User: The target is an Arm DNA-binding domain-containing protein from Bordetella hinzii, possibly just one domain of it. The binder is an antibody Fv.

Target: MPIQVVPLTDARCRRAAFKLGGKNKLPDGGGLYLELKPNGSKTWRMRYVRPSTGKESTLTFGNYPAVSLAAAREKRAEAERKIAAGQDPDLKAAAPPPPPPPATTACRRTPSR

Starting Fv: VH: QVQLKESGPGLVAPSQSLSITCTVSGFSLTDYGVNWVRQPPGKGLEWLGMIDDEGDTGYNSALKSRLSISKDNSKSQVFLKMNSLHTDDTARYYCARTNSVGLDYWGQGTTLTVSS VL: DIQMTQSPASLSASVGETVTITCRASGNIDNYLAWYQQKQGKSPQLLVYYASTLADGVPSRFSGSGSGTQYSLKINSLQPEDFGSYYCQHGYLLPVTFGGGTKLEIK

Predicted starting complex, target first:
Amino acid sequence: MPIQVVPLTDARCRRAAFKLGGKNKLPDGGGLYLELKPNGSKTWRMRYVRPSTGKESTLTFGNYPAVSLAAAREKRAEAERKIAAGQDPDLKAAAPPPPPPPATTACRRTPSR
Amino acid sequence: QVQLKESGPGLVAPSQSLSITCTVSGFSLTDYGVNWVRQPPGKGLEWLGMIDDEGDTGYNSALKSRLSISKDNSKSQVFLKMNSLHTDDTARYYCARTNSVGLDYWGQGTTLTVSS
Amino acid sequence: DIQMTQSPASLSASVGETVTITCRASGNIDNYLAWYQQKQGKSPQLLVYYASTLADGVPSRFSGSGSGTQYSLKINSLQPEDFGSYYCQHGYLLPVTFGGGTKLEIK
Repeated sequence: MPIQVVPLTDARCRRAAFKLGGKNKLPDGGGLYLELKPNGSKTWRMRYVRPSTGKESTLTFGNYPAVSLAAAREKRAEAERKIAAGQDPDLKAAAPPPPPPPATTACRRTPSR
Repeated sequence: QVQLKESGPGLVAPSQSLSITCTVSGFSLTDYGVNWVRQPPGKGLEWLGMIDDEGDTGYNSALKSRLSISKDNSKSQVFLKMNSLHTDDTARYYCARTNSVGLDYWGQGTTLTVSS
Repeated sequence: DIQMTQSPASLSASVGETVTITCRASGNIDNYLAWYQQKQGKSPQLLVYYASTLADGVPSRFSGSGSGTQYSLKINSLQPEDFGSYYCQHGYLLPVTFGGGTKLEIK
């Protein structure tokens, strides 16, 4: 496995499709990844550690292409700022996240950002 | 040990509905997807659909108006529902685990006979 | 939808022979192809995924190859336990489809 995540390109995001037996969570760095779904949707997600509990959780930022690669990176950066300030970027931290419609999670591993 | 086991009604009349349960152990449904595949007697394999680790589904195009796949992560169960049964739906029904490598573990299958 | 054409439909061979089973996809599947073995009365078992990677515990006499639309499963030095049915399957796009199968019988 490479030590660093190779960032996505818009071309890669556009071409990617769900593949049985394939890699269907495409990392961009900093816990951000594009999840390819069996129904054909592509969903931006971010793994992070909740500041209040120390446990892993996942944010959902919305679907590609409505949320562009650039926009997803901006959402990751905002989530990172909240985490650094000790705030949970999940606006519904006391409730389960909504099912993925457009547009919403940290630090899990690794030397990658 | 990874295991999957199907349970279903065995015999069903035409036009009725089927519900088959896949009970899994040795892994979590929040980590792996599950696929449904059927095999009519003496014939080949036909993919029916899947449910992934996040709960999203995909279906065989010819059957999707009659199929519904759901799961209960806490009970380690995946459910296949099929409506408006025909005698052509007579088959052995399998559930199989998927990840990034394919259908790596299969249940033993359960036979459904659709007959009056 | 991508269709898989598998050949031959049946094949007779002796222990010690080498056989090749082929699958053709109606469109590019970019190596998202798996092979399964099914012995009579049993569930399928994964042999090969991503066209050429052997699943855990599969003997090295099995090998997968191919790219694009053309794929093959080769079984070197057949053993008695290798007889049964073989299926290819693409996982490139939904819906997933299987090949029609190849019944491998002892001569």

What is the site like?

Advisor: It combines a loop bearing F18, K19, L20, G21 and G22, strand residues K25, E35 and K37, and another loop at P38. Target residues have no prefix, H: and L: mark the heavy and light chains, and numbering is sequential along each chain. All structures and outcomes here are computed, with no experimental confirmation.

User: How does the candidate H:E54→N + L:G91→I + L:L94→Y fare?

Advisor: It is a far poorer predicted binder than the start. Originally H:E54 sits near the like-charged E35, L:G91 makes a backbone hydrogen bond with L20, and L:L94 rests against F18 and P38. The candidate has no reliable pose. Added light-chain bulk may crowd the site, but the mutations cannot be separated.

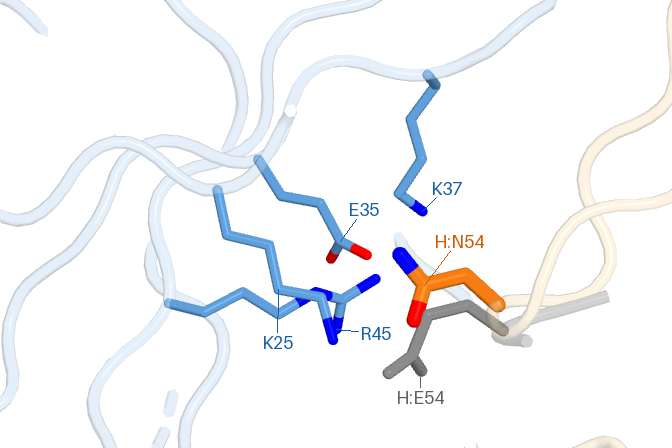
H:E54→N is overlaid on the earlier pose near K25, E35, K37 and R45, with the old side chain gray, the new orange and target residues blue. Dashes in these pictures mark polar contacts in a single prediction; the text counts only contacts that most of the models share.

User: And H:D56→N + H:T57→A + H:S100→K?

Advisor: This is predicted to improve binding and becomes the current lead. In CDR-H2, H:N56 gives up the aspartate's salt bridge to K37 but lies against both K37 and P38, and H:D52 is no longer close to E35. The other mutated positions only graze the target. Less negative charge near E35 may help, though no mutation is isolated.

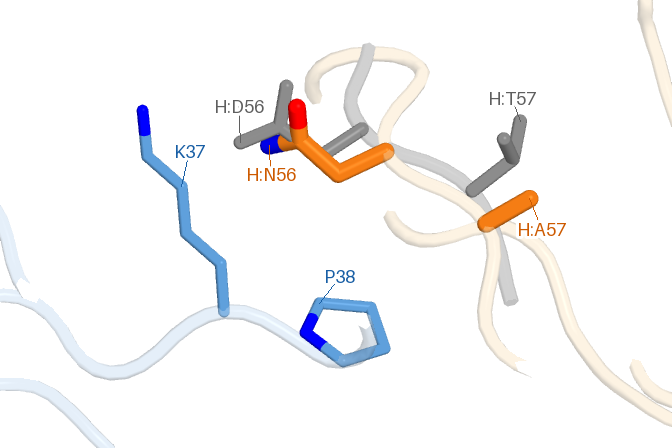
H:D56→N + H:T57→A are shown with K37 and P38.

User: What about L:Y32→R?

Advisor: The calculation strongly favors it, making it the current lead. In CDR-L1, the tyrosine touches K19 and G22, while arginine keeps only K19. Elsewhere, H:D53 gains a salt bridge to K25 and H:E54 packs against that lysine, although H:D52 nears E35 again and L:V96 leaves L20. Arginine beside lysine is no obvious match, so the benefit may come from the Fv settling differently against K25.

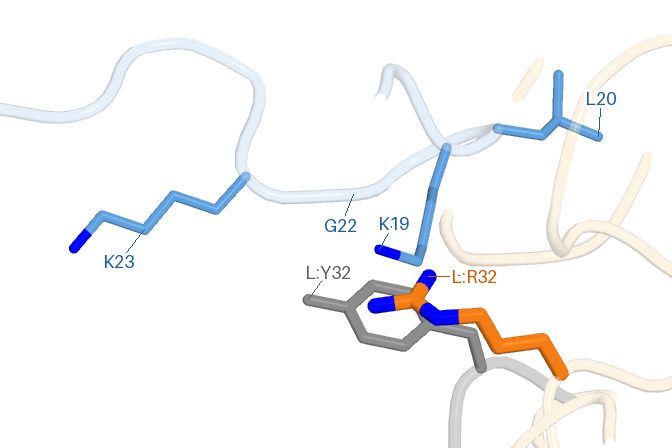
L:Y32→R is shown with K19, L20, G22 and K23.

User: How does H:M50→W + L:Y92→F compare?

Advisor: It is predicted to impair binding severely. In the current lead, H:M50 nestles against F18 and P38, and L:Y92 against K19; the candidate cannot be placed with confidence. Tryptophan may be too bulky for the methionine's space, or the tyrosine hydroxyl may matter.

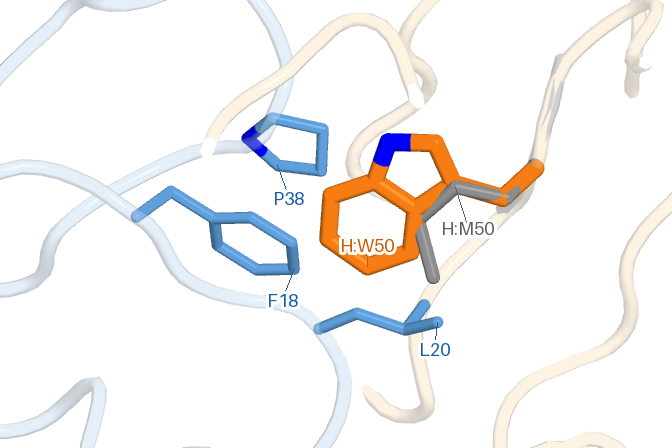
H:M50→W is overlaid on the earlier pose beside F18, L20 and P38.

User: What happens with H:D52→Y + L:R32→P?

Advisor: The pair is heavily disfavored. H:D52 ordinarily touches P38 near E35, and L:R32 touches K19, but no dependable pose remains. Any relief of charge repulsion may be outweighed by tyrosine's size or by proline distorting CDR-L1.

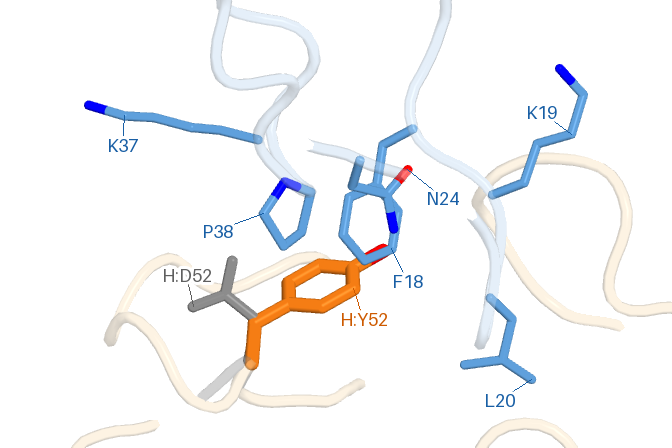
H:D52→Y is overlaid on the earlier pose among F18, K19, L20, N24, K37 and P38.

User: And L:G91→K alone?

Advisor: That gives a much poorer predicted binder, with no trustworthy pose. Glycine here in CDR-L3 hydrogen-bonds to L20 backbone to backbone. Such a close approach probably leaves little room for a side chain, which would also fit the earlier isoleucine result.

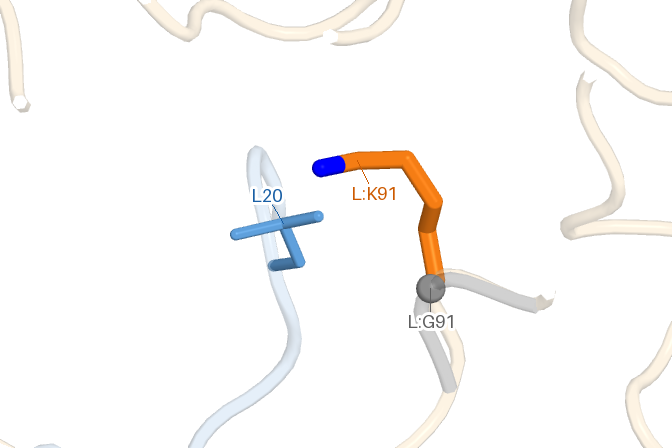
L:G91→K is overlaid on the earlier pose next to L20.

User: What of H:N35→S + H:A57→V + L:Y92→L?

Advisor: Predicted binding is sharply impaired. In the current lead, H:N35 brushes L20, H:A57 brushes P38 and N39, and L:Y92 lies along K19. The candidate's placement is uncertain. Losing the ring against the lysine could contribute, but so could either heavy-chain mutation.

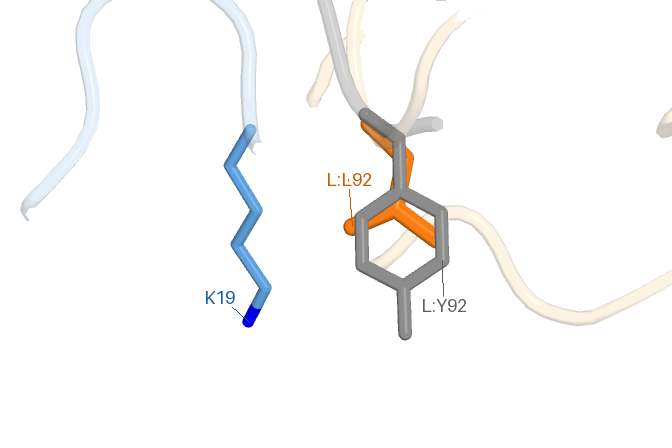
L:Y92→L is shown with K19.

User: How about H:D31→I + L:L94→M?

Advisor: This is a better predicted binder and takes over as the current lead. H:31 has no lasting target contact as either residue. L:M94 covers F18 and P38 as leucine does, and L:V96 returns to L20. Flexible methionine may fit this hydrophobic patch more comfortably, though an indirect effect of H:I31 is also possible.

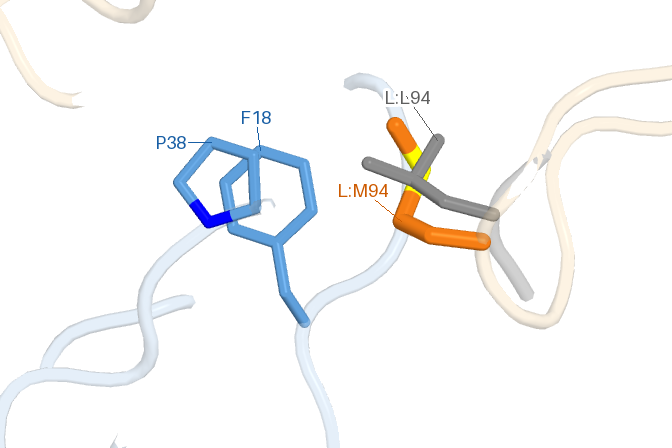
L:L94→M is shown with F18 and P38.

User: What does H:G58→M + H:K100→W do?

Advisor: The calculation disfavors it by a wide margin, and the pose changes. H:G58 skims P38 and N39, whereas methionine finds no stable contact. In CDR-H3, H:K100 has a backbone hydrogen bond with G21; tryptophan instead bonds to the backbone of V5 and packs against it. Either larger residue might displace the Fv.

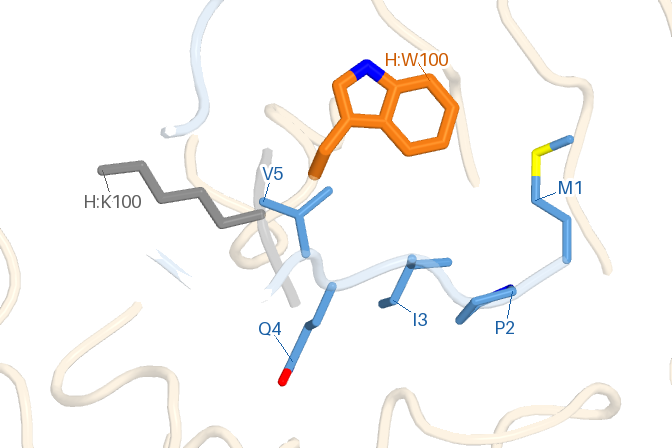
H:K100→W is shown with M1, P2, I3, Q4 and V5, the old binder overlaid on the new pose.

User: And H:A57→D + L:G91→Y?

Advisor: It is a far poorer predicted binder. With no credible pose, neither H:A57's light touch on P38 and N39 nor L:G91's bond to L20 has a clear replacement. The result fits a need for glycine at L:91, although the aspartate may also hurt.

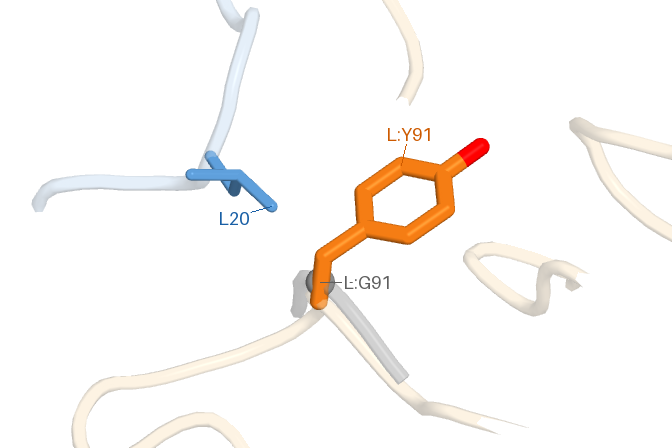
L:G91→Y is overlaid on the earlier pose beside L20.

User: What about H:G58→Y + L:R32→Q?

Advisor: These are predicted to impair binding greatly, leaving the pose unresolved. Tyrosine adds a ring where glycine just reaches P38 and N39, and glutamine replaces the arginine lying against K19. Crowding or the loss of arginine could be responsible.

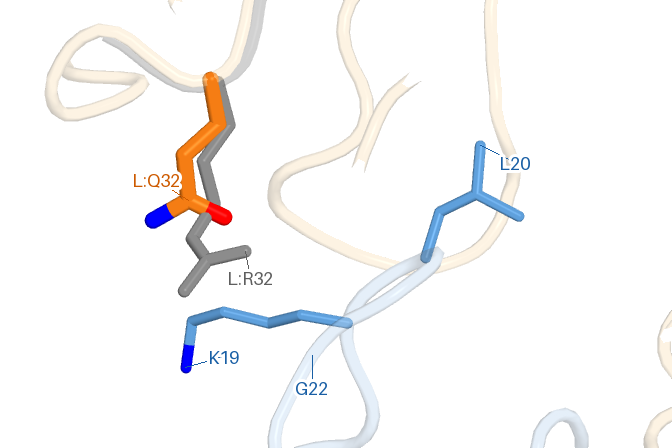
L:R32→Q is overlaid on the earlier pose with K19, L20 and G22.

User: How does H:E54→T + H:G58→A + L:Y92→V do?

Advisor: It is strongly disfavored and yields no convincing pose. Despite neighboring E35, H:E54 packs against K25 and forms a salt bridge with it in the current lead, which threonine cannot do. The candidate also loses the glycine by P38 and N39 and the ring on K19, so the cause is unclear.

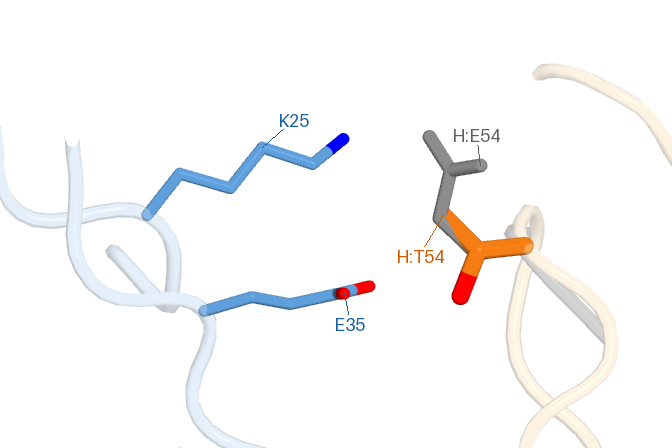
H:E54→T is overlaid on the earlier pose near K25 and E35.

User: And H:D53→Y?

Advisor: This mutation makes a much poorer predicted binder. Aspartate forms a salt bridge with K25, while tyrosine merely leans on it. That suggests packing cannot substitute for the charge pair.

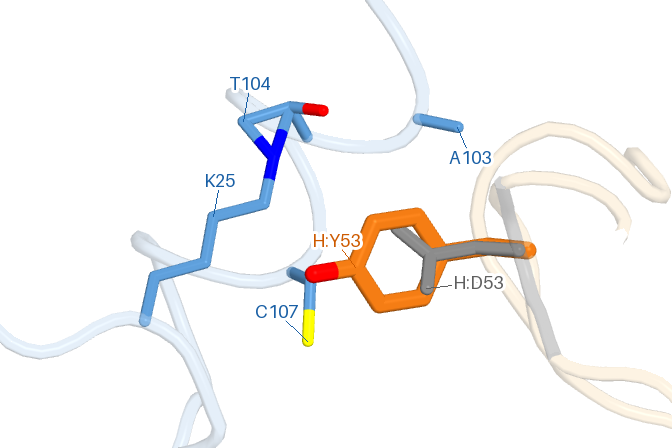
H:D53→Y is shown with K25, A103, T104 and C107, the old binder overlaid on the new pose.

User: What happens with H:T98→I?

Advisor: The calculation heavily disfavors it. Threonine in CDR-H3 sits against L20, but isoleucine meets I3 and Q4 in a different pose. A greasier residue might seem suited to leucine, yet the original fit may depend on threonine's smaller size or its hydroxyl.

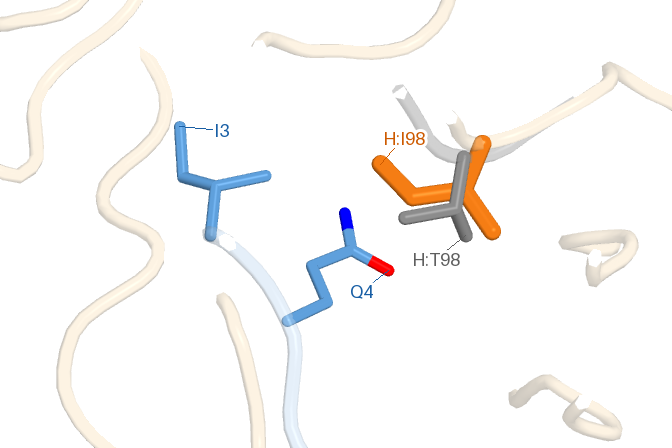
H:T98→I is shown with I3 and Q4, the old binder overlaid on the new pose.

User: And H:K100→D + L:Y92→M?

Advisor: Binding is predicted to be badly impaired. The current lead has H:K100 bonded to the G21 backbone and L:Y92 on K19, while this candidate has no reliable placement. A backbone bond does not require lysine, so the contacts do not show whether the charge reversal or the lost tyrosine matters more.

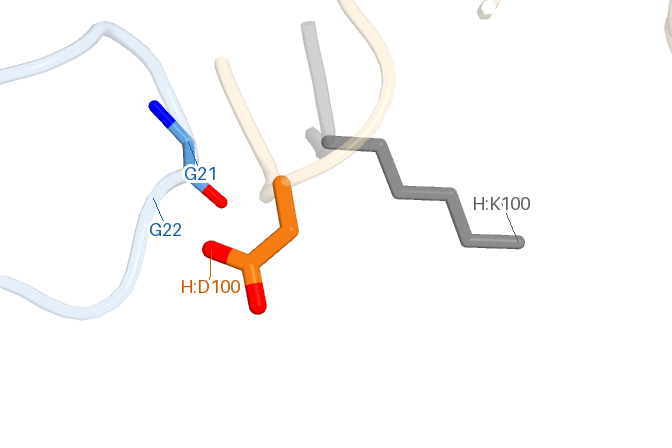
H:K100→D is overlaid on the earlier pose by G21 and G22.

User: Which design comes out best overall?

Advisor: The one carrying H:D31→I + H:D56→N + H:T57→A + H:S100→K + L:Y32→R + L:L94→M. It is a far better predicted binder than the start, with a confidently modelled interface in which H:N56 also hydrogen-bonds to E35.

Its sequence: VH: QVQLKESGPGLVAPSQSLSITCTVSGFSLTIYGVNWVRQPPGKGLEWLGMIDDEGNAGYNSALKSRLSISKDNSKSQVFLKMNSLHTDDTARYYCARTNKVGLDYWGQGTTLTVSS VL: DIQMTQSPASLSASVGETVTITCRASGNIDNRLAWYQQKQGKSPQLLVYYASTLADGVPSRFSGSGSGTQYSLKINSLQPEDFGSYYCQHGYLMPVTFGGGTKLEIK

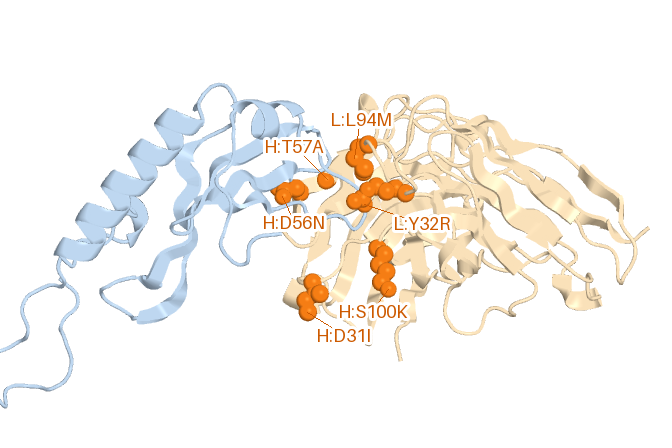
The whole complex is shown with the target pale blue, the binder pale orange and side chains that differ from the start as orange spheres.

User: So what does this target want from a binder?

Advisor: The predictions favor flexible hydrophobic side chains against F18 and P38, as in H:M50 and L:M94, and compact ones against L20, as in H:T98 and L:V96. They favor acids facing K25, most clearly H:D53, with H:E54 alongside. Arginine is preferred to tyrosine at L:32 by K19, and glycine suits L:91, where the backbones meet at L20. Neutral H:N56 near E35 and K37, and H:K100 at G21, belong to the best design but are never tested alone.

The calculation argues against adding a side chain at L:91, swapping the H:53 acid for a ring, or putting isoleucine at H:98. Replacing L:Y92 or H:G58, or adding bulk at H:50 or H:52, also looks risky, though that evidence comes only from combined mutations.